The starting design was a 72-residue helical minibinder, and it sat with the beginning of helix 1 and one face of helix 3 against its target, the Bacteroidota response regulator rcp1.

The target sequence was: MKNEHNRSIFLADDDADDCMLFEDALREVCTKTELTTANDGVELIHLMETAVPPPPDVIFLDLNMPRRNGFECLELIKNNLAWKDIPVIIFSTTGQEEMVKRVYETGANYFIRKPGSFPKLKQAIRQVLDTDWSQHTWSLSPENFQYLY

The starting binder was: MTYMDQINAFFAARAGRRPDRAYKADVDALIGELRRSVAAGKPSEAKGEYLISAVEYRFERLKEADRAERRQ

Backbone model:
Amino acid sequence: MKNEHNRSIFLADDDADDCMLFEDALREVCTKTELTTANDGVELIHLMETAVPPPPDVIFLDLNMPRRNGFECLELIKNNLAWKDIPVIIFSTTGQEEMVKRVYETGANYFIRKPGSFPKLKQAIRQVLDTDWSQHTWSLSPENFQYLY
Amino acid sequence: MTYMDQINAFFAARAGRRPDRAYKADVDALIGELRRSVAAGKPSEAKGEYLISAVEYRFERLKEADRAERRQ
Repeated sequence: MKNEHNRSIFLADDDADDCMLFEDALREVCTKTELTTANDGVELIHLMETAVPPPPDVIFLDLNMPRRNGFECLELIKNNLAWKDIPVIIFSTTGQEEMVKRVYETGANYFIRKPGSFPKLKQAIRQVLDTDWSQHTWSLSPENFQYLY
Repeated sequence: MTYMDQINAFFAARAGRRPDRAYKADVDALIGELRRSVAAGKPSEAKGEYLISAVEYRFERLKEADRAERRQ
């Protein structure tokens, strides 16, 4: 079941409505989390480099962001020895097969297509929080990489 | 500015109000405004569904809380 320890969660998404919806859903799933948002990829990487706030236990990463997009951020994170073991959950409006394959091969830990429904958003977040990512070099098979609603 | 700001302000202005028929009518009007915005091309249909789902969810939660209080 859910962890009751404070978790540090980063969300990188340039859509302010989506960030607010995510936070609302997160609070209903688990109140023992600390959410930090970044509205573009440059901001995300800056937060990672400064180690303020606490380093994330999980990153939710949108692919379509200005200045530094989600693909670039994923690559930077997974090629950095200090960050490569942080679980990265891709959280995107599109789920085209080539995009899913690309992020899988770059080292993303999970892929979630944005659901268009608040109850489904809660379900997706709960699944991520109920998964133990923090102690393992997690690698799902391609068949299990994408969350299915 | 954002659609979520509009939604949050809507419910904040009604804080403490019981979810009666007039409140429901206000909720339906907000949903109607969101649907008209989608029809005007902004936000997208998918995002509009997302926002409407959030409005419906919040009002259902208010109704549940109100029923629980009345059973006390």

Every structure and every effect on binding described here came from computation, and none was measured.

The binder's T2, Y3 and M4 all hydrogen-bonded to target D17, the latter two through their backbone. On helix 3, K47 formed salt bridges with target D15 and D17, while Y50 lay against target L21, L121 and the loop from P115 to S117. Further along, S53 and A54 met target F118, Y57 reached target E28, F118 and K122, and R58 paired with target D24. Each step was compared with the baseline, the best design up to that point.

The first step changed M to I at position 4, A to Q at 46 and K to T at 47, and predicted binding was sharply reduced. No reliable pose emerged. M4 had rested on target D17, M20 and L21, K47 had paired with the aspartates, and A46 had only grazed target G116. Shorter, branched side chains at 4 and 47 may have lacked the reach, but the mutations could not be judged separately.

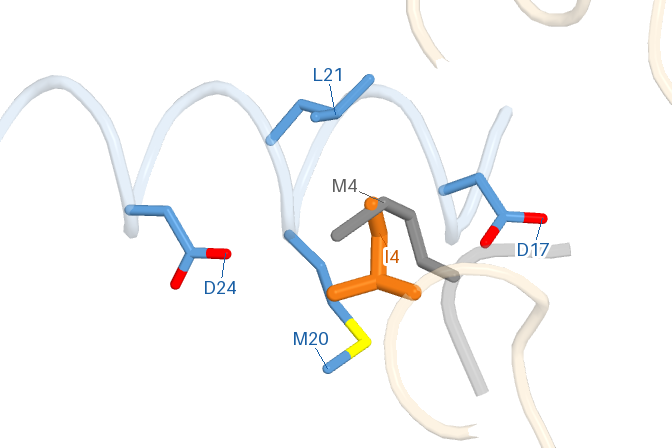
M to I at position 4 near target D17, M20, L21 and D24, with the old side chain gray, the new one orange and target residues blue. These views use one predicted model apiece and draw its polar contacts as dashes; the discussion ignores those that don't recur across predictions.

With Y to W at position 3, the modelled interface deteriorated. The backbone hydrogen bond to target D17 survived, but the packing against it was lost, and binder K47 traded target D17 for D18. The larger ring probably fitted this corner less well.

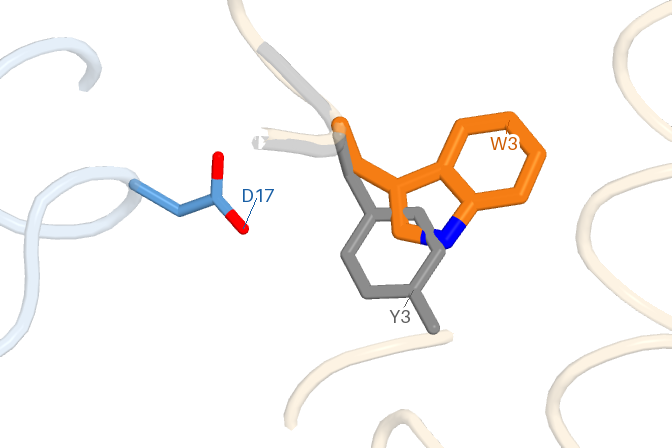
Y to W at position 3, beside target D17.

Next came R to Q at position 21, Y to R at 50 and A to N at 54, and predicted binding was greatly improved. Binder position 21, on helix 2, had no lasting contact either way. R50 gave up target L21, S117 and L121, formed a salt bridge with D18 and lay along K114, P115 and G116, despite sharing the lysine's charge. N54 kept the alanine's contact with target F118 and added L21. Binder K47 also settled against target D15, and E49 against G116. Charge pairing and a better-filled space at 54 were both plausible contributors. All three mutations entered the baseline.

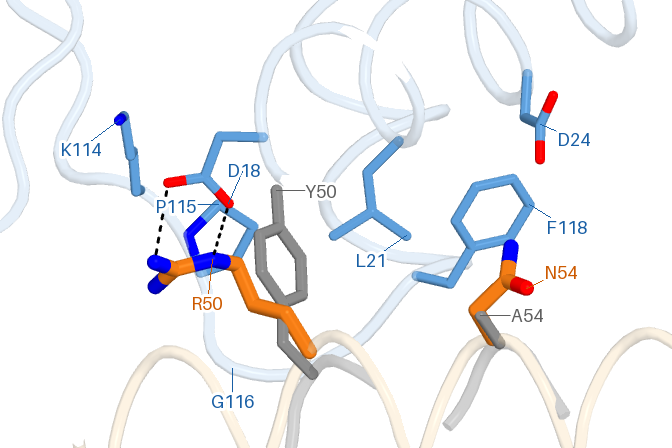
Y to R at position 50 and A to N at 54, with target D18, L21, D24, K114, P115, G116 and F118.

N to K at position 8, on helix 1, left predicted binding essentially unchanged. The asparagine had only brushed target M20 and D24, whereas the lysine packed on M20 and formed a salt bridge with D24. The new contacts brought no evident gain, and N8 stayed.

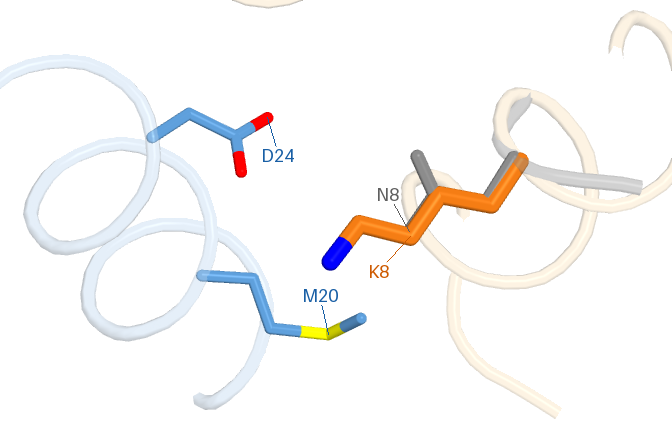
N to K at position 8, with target M20 and D24.

Changing Y to S at position 3, R to Q at 50 and L to Q at 51 was computed to be highly unfavorable. The binder's placement became uncertain. Y3 and L51 had both packed against target D17, and R50 had paired with D18. Losing a ring, a charge and a hydrophobic side chain together may have left this acidic patch poorly matched.

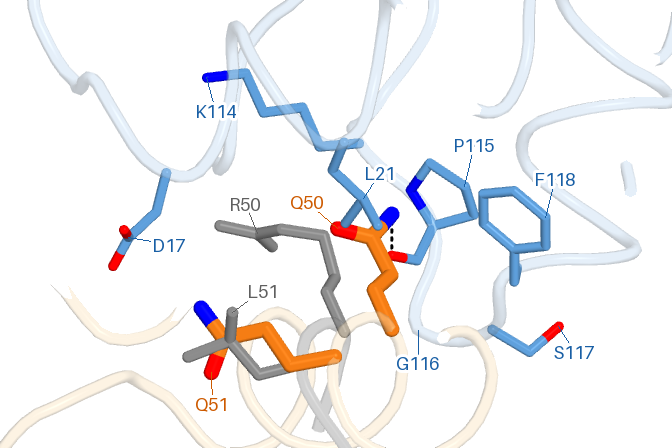
R to Q at position 50 and L to Q at 51, with target D17, L21, K114 and P115 through F118.

The modelled interface also deteriorated badly with E to A at position 49, L to R at 51 and R to K at 58. A49 still touched target G116, and K58 still paired with D24. R51 kept the leucine's packing on target D17 and added salt bridges to D15 and D17. However, binder K47 lost its hold on D17, and Y57 stopped packing on target K122. The arginine may have competed with K47 for the same aspartate, though its effect was not isolated.

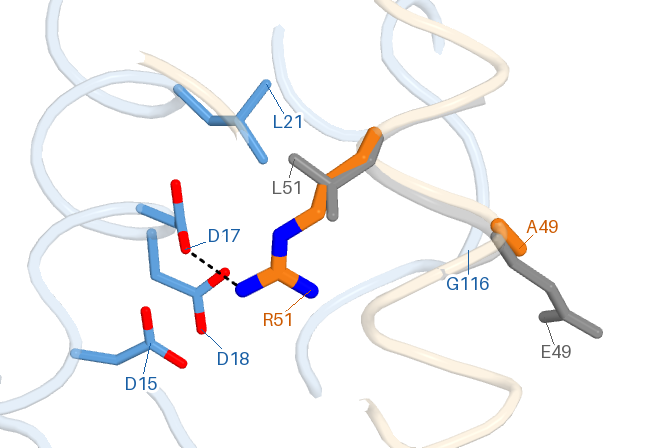
L to R at position 51 and E to A at 49, with target D15, D17, D18, L21 and G116.

Y to H at position 57 improved predicted binding. The histidine retained the hydrogen bond to target E28 and the packing on E28 and F118, while letting go of K122. A compact polar ring may have suited the space, though the contacts alone did not explain the gain. H57 joined the baseline.

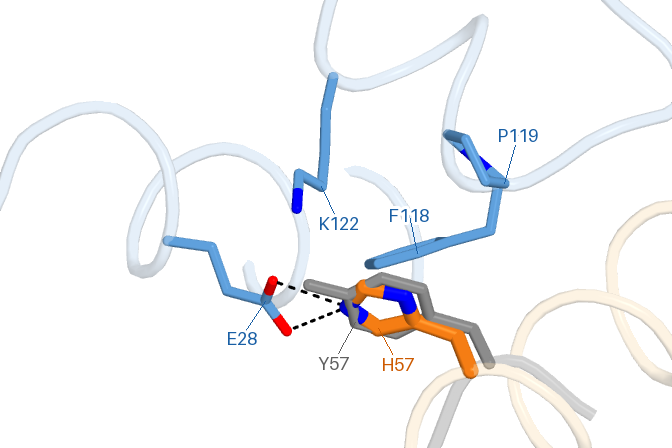
Y to H at position 57, with target E28, F118, P119 and K122.

Y to F at position 3 was computed to be neutral. Phenylalanine kept both the backbone hydrogen bond and the packing on target D17. This suggested that the hydroxyl was dispensable and, given the tryptophan result, that ring size mattered more. The baseline kept Y3.

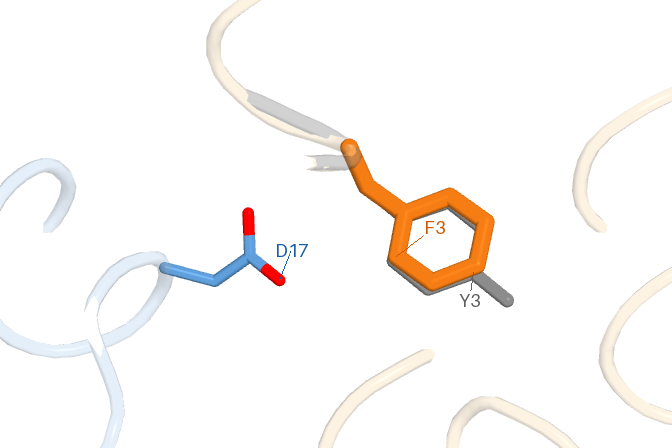
Y to F at position 3, beside target D17.

When R went back to Y at position 50, predicted binding was strongly reduced. Tyrosine recovered its broad contact with target L21, S117 and L121, but the salt bridge to D18 and the packing on K114 disappeared, as did binder K47's packing on D15. This single mutation isolated the value of R50. Reaching D18 with a positive charge apparently mattered more than covering the surface with a ring.

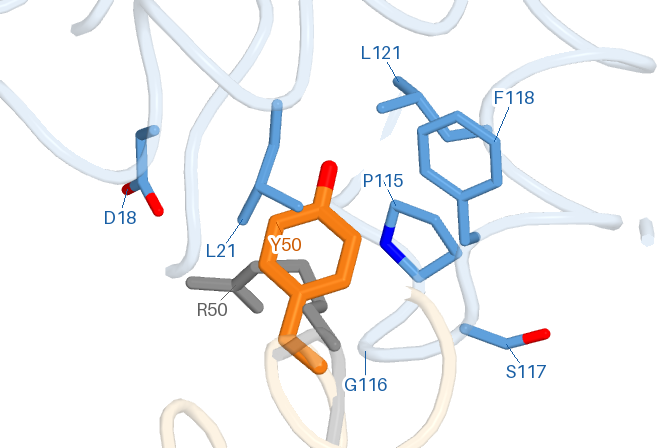
R to Y at position 50, with target D18, L21, P115 through F118, and L121.

Combining Y to F at position 3, D to E at 5 and E to Q at 49 left the modelled interface about as good as before. F3 and Q49 preserved the contacts with target D17 and G116. The longer E5 rested on target M20, which the aspartate had scarcely reached. None of these conservative mutations was kept.

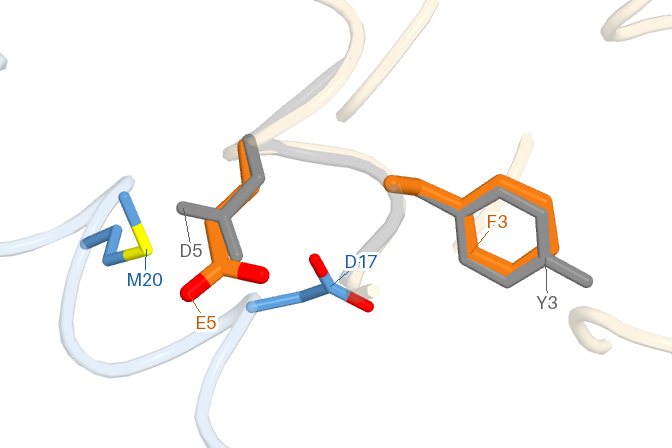
Y to F at position 3 and D to E at 5, with target D17 and M20.

Predicted binding was heavily reduced by Y to E at position 3, L to V at 51 and R to Y at 61. E3 kept the backbone hydrogen bond but replaced the ring's packing with a negative charge beside target D17. The shorter V51 lost D17 and merely skimmed target L21. R61, on helix 3, had paired with target E28 while lying near the like-charged K122, and Y61 found no stable partner. Any of these could have contributed.

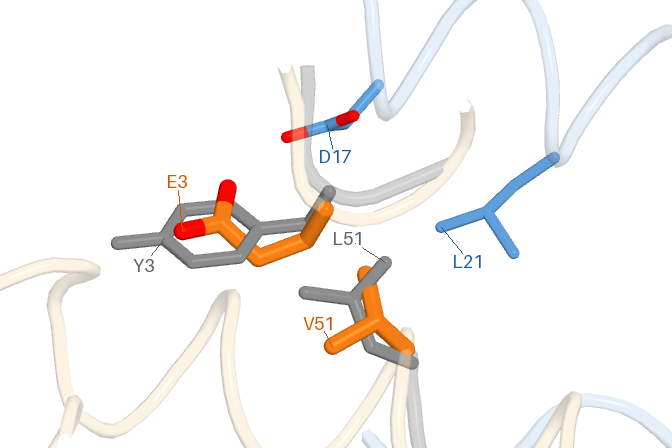
Y to E at position 3 and L to V at 51, with target D17 and L21.

The combination of E to L at position 49, L to N at 51 and H to I at 57 was computed to be very unfavorable. It yielded no trustworthy pose. The old residues had contacted target G116, D17, and E28 with F118, respectively. Isoleucine could not supply the histidine's hydrogen bond, and asparagine was a polar substitute for leucine, but the cause remained unresolved.

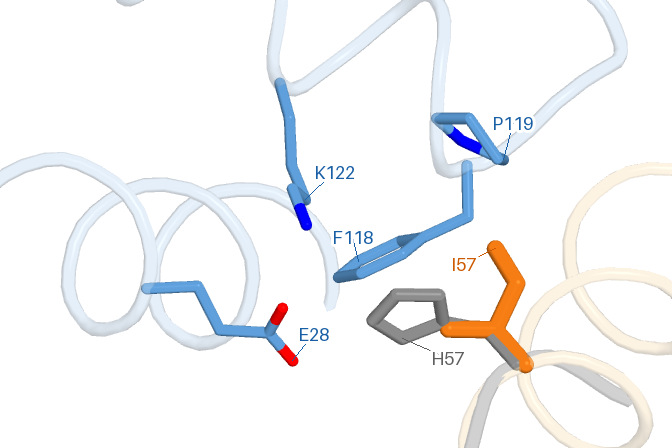
H to I at position 57, laid onto the earlier design's pose, with target E28, F118, P119 and K122.

On its own, E to Q at position 49 made no real difference to predicted binding. Both side chains lay against target G116, so that contact did not seem to need a charge. E49 remained.

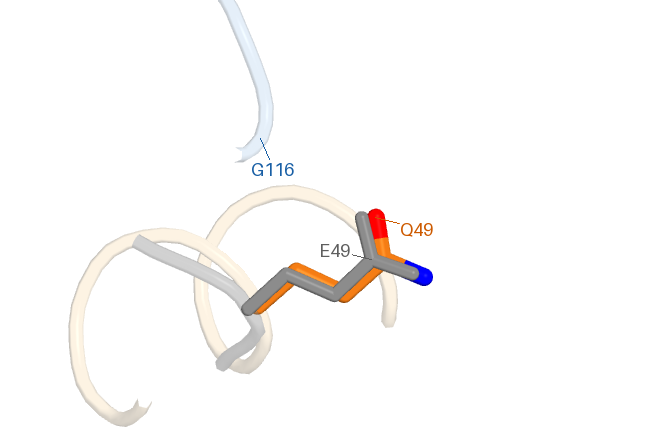
E to Q at position 49, beside target G116.

N to K at position 8, now on the baseline carrying H57, was again computed to be neutral. Lysine turned a faint touch on target M20 into packing and paired with D24, while binder T2 lost its hydrogen bond to D17. Perhaps the new salt bridge added little because binder R58 already engaged D24.

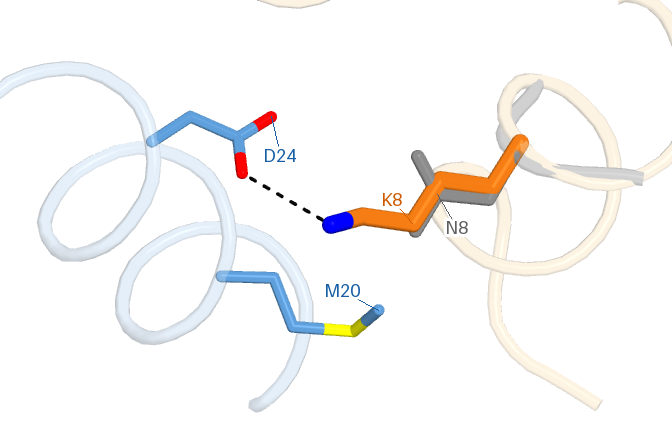
N to K at position 8, with target M20 and D24.

With L to E at position 51 alone, the modelled interface deteriorated severely. Glutamate still packed on target D17 but put like charges side by side, and binder Y3 lost its own packing there. Repulsion was a likely factor. Since the variants carrying Q, R, V or N here had also fared poorly, albeit alongside other mutations, leucine's size and neutrality may both have mattered.

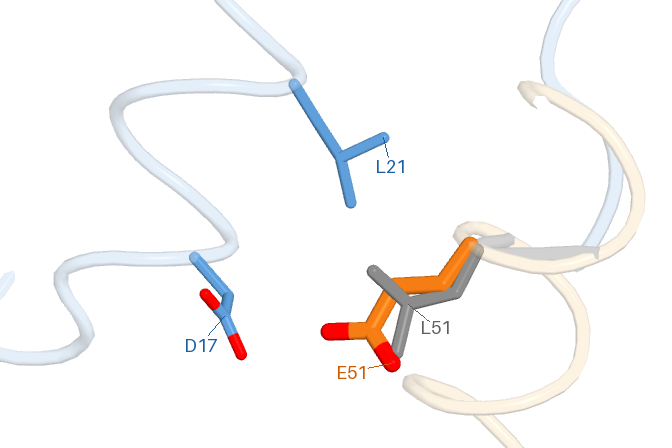
L to E at position 51, with target D17 and L21.

Predicted binding was unchanged by S to D at position 37. This helix 2 position had no persistent contact with the target before or after, and S37 stayed.

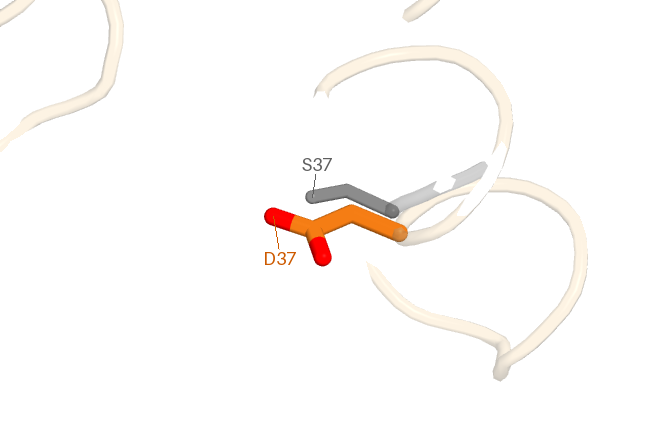
S to D at position 37, with no target residue near enough to draw.

E to A at position 69, near the end of helix 3, was likewise computed to be neutral. Neither residue engaged the target. Binder H57 picked up packing on target K122 without evident benefit, and the baseline stood.

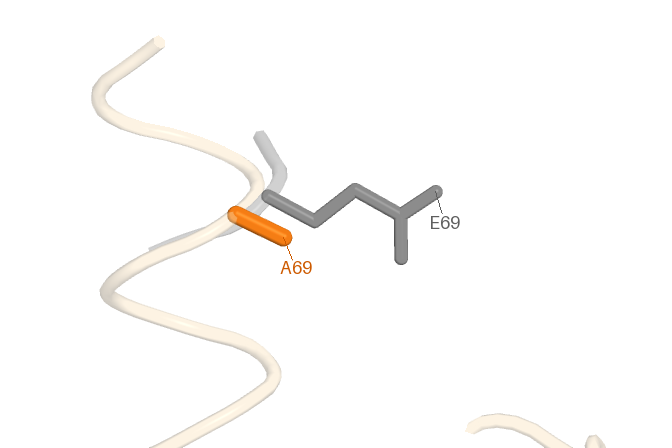
E to A at position 69, with no target residue near enough to draw.

Changing M to R at position 4, S to K at 53 and R to K at 58 greatly reduced predicted binding. No dependable pose was found. M4 had covered target D17, M20 and L21, and R58 had paired with D24. S53 had nestled against target S117 and F118, hydrogen-bonding to the latter's backbone. Long, charged side chains may have suited neither the partly hydrophobic patch at 4 nor the close approach at 53, though neither was tested alone.

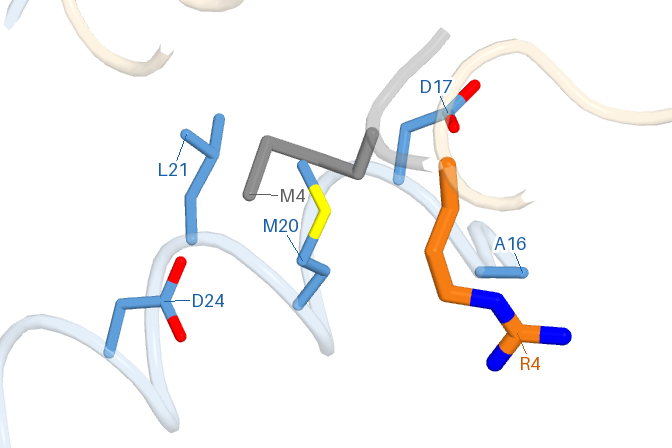
M to R at position 4, with target A16, D17, M20, L21 and D24.

The best design overall therefore carried R to Q at position 21, Y to R at 50, A to N at 54 and Y to H at 57. Its interface was modelled with confidence, and its predicted binding was greatly improved over the start.

Its sequence was: MTYMDQINAFFAARAGRRPDQAYKADVDALIGELRRSVAAGKPSEAKGERLISNVEHRFERLKEADRAERRQ

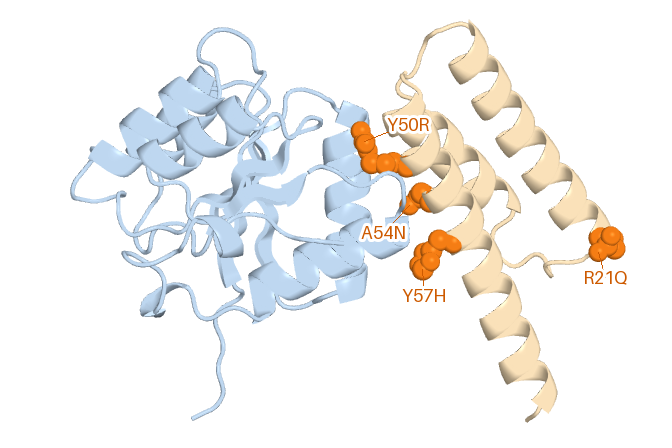
The final complex, with the target pale blue, the binder pale orange and the side chains that differ from the start as orange spheres.

For this target, the predictions favored a binder that surrounded D17 and met the nearby acids with well-placed positive charges. The clearest preferences were for R at 50, reaching target D18, for L at 51 and Y or F at 3, packing on D17, and for a compact, hydrogen-bonding H at 57, between E28 and F118. The best model also used binder residues whose individual worth was never isolated: hydrophobic M4 on target M20 and L21, small polar S53 and N54 around F118, and positive K47, R58 and R61 against D15 and D17, D24 and E28, respectively.

Binder positions 8, 37, 49 and 69 tolerated the single mutations tried. The predictions argued against an acid at 51, a bulky W at 3 and a return to Y at 50 or 57, and they gave no reason to add salt bridges to aspartates that already had a partner.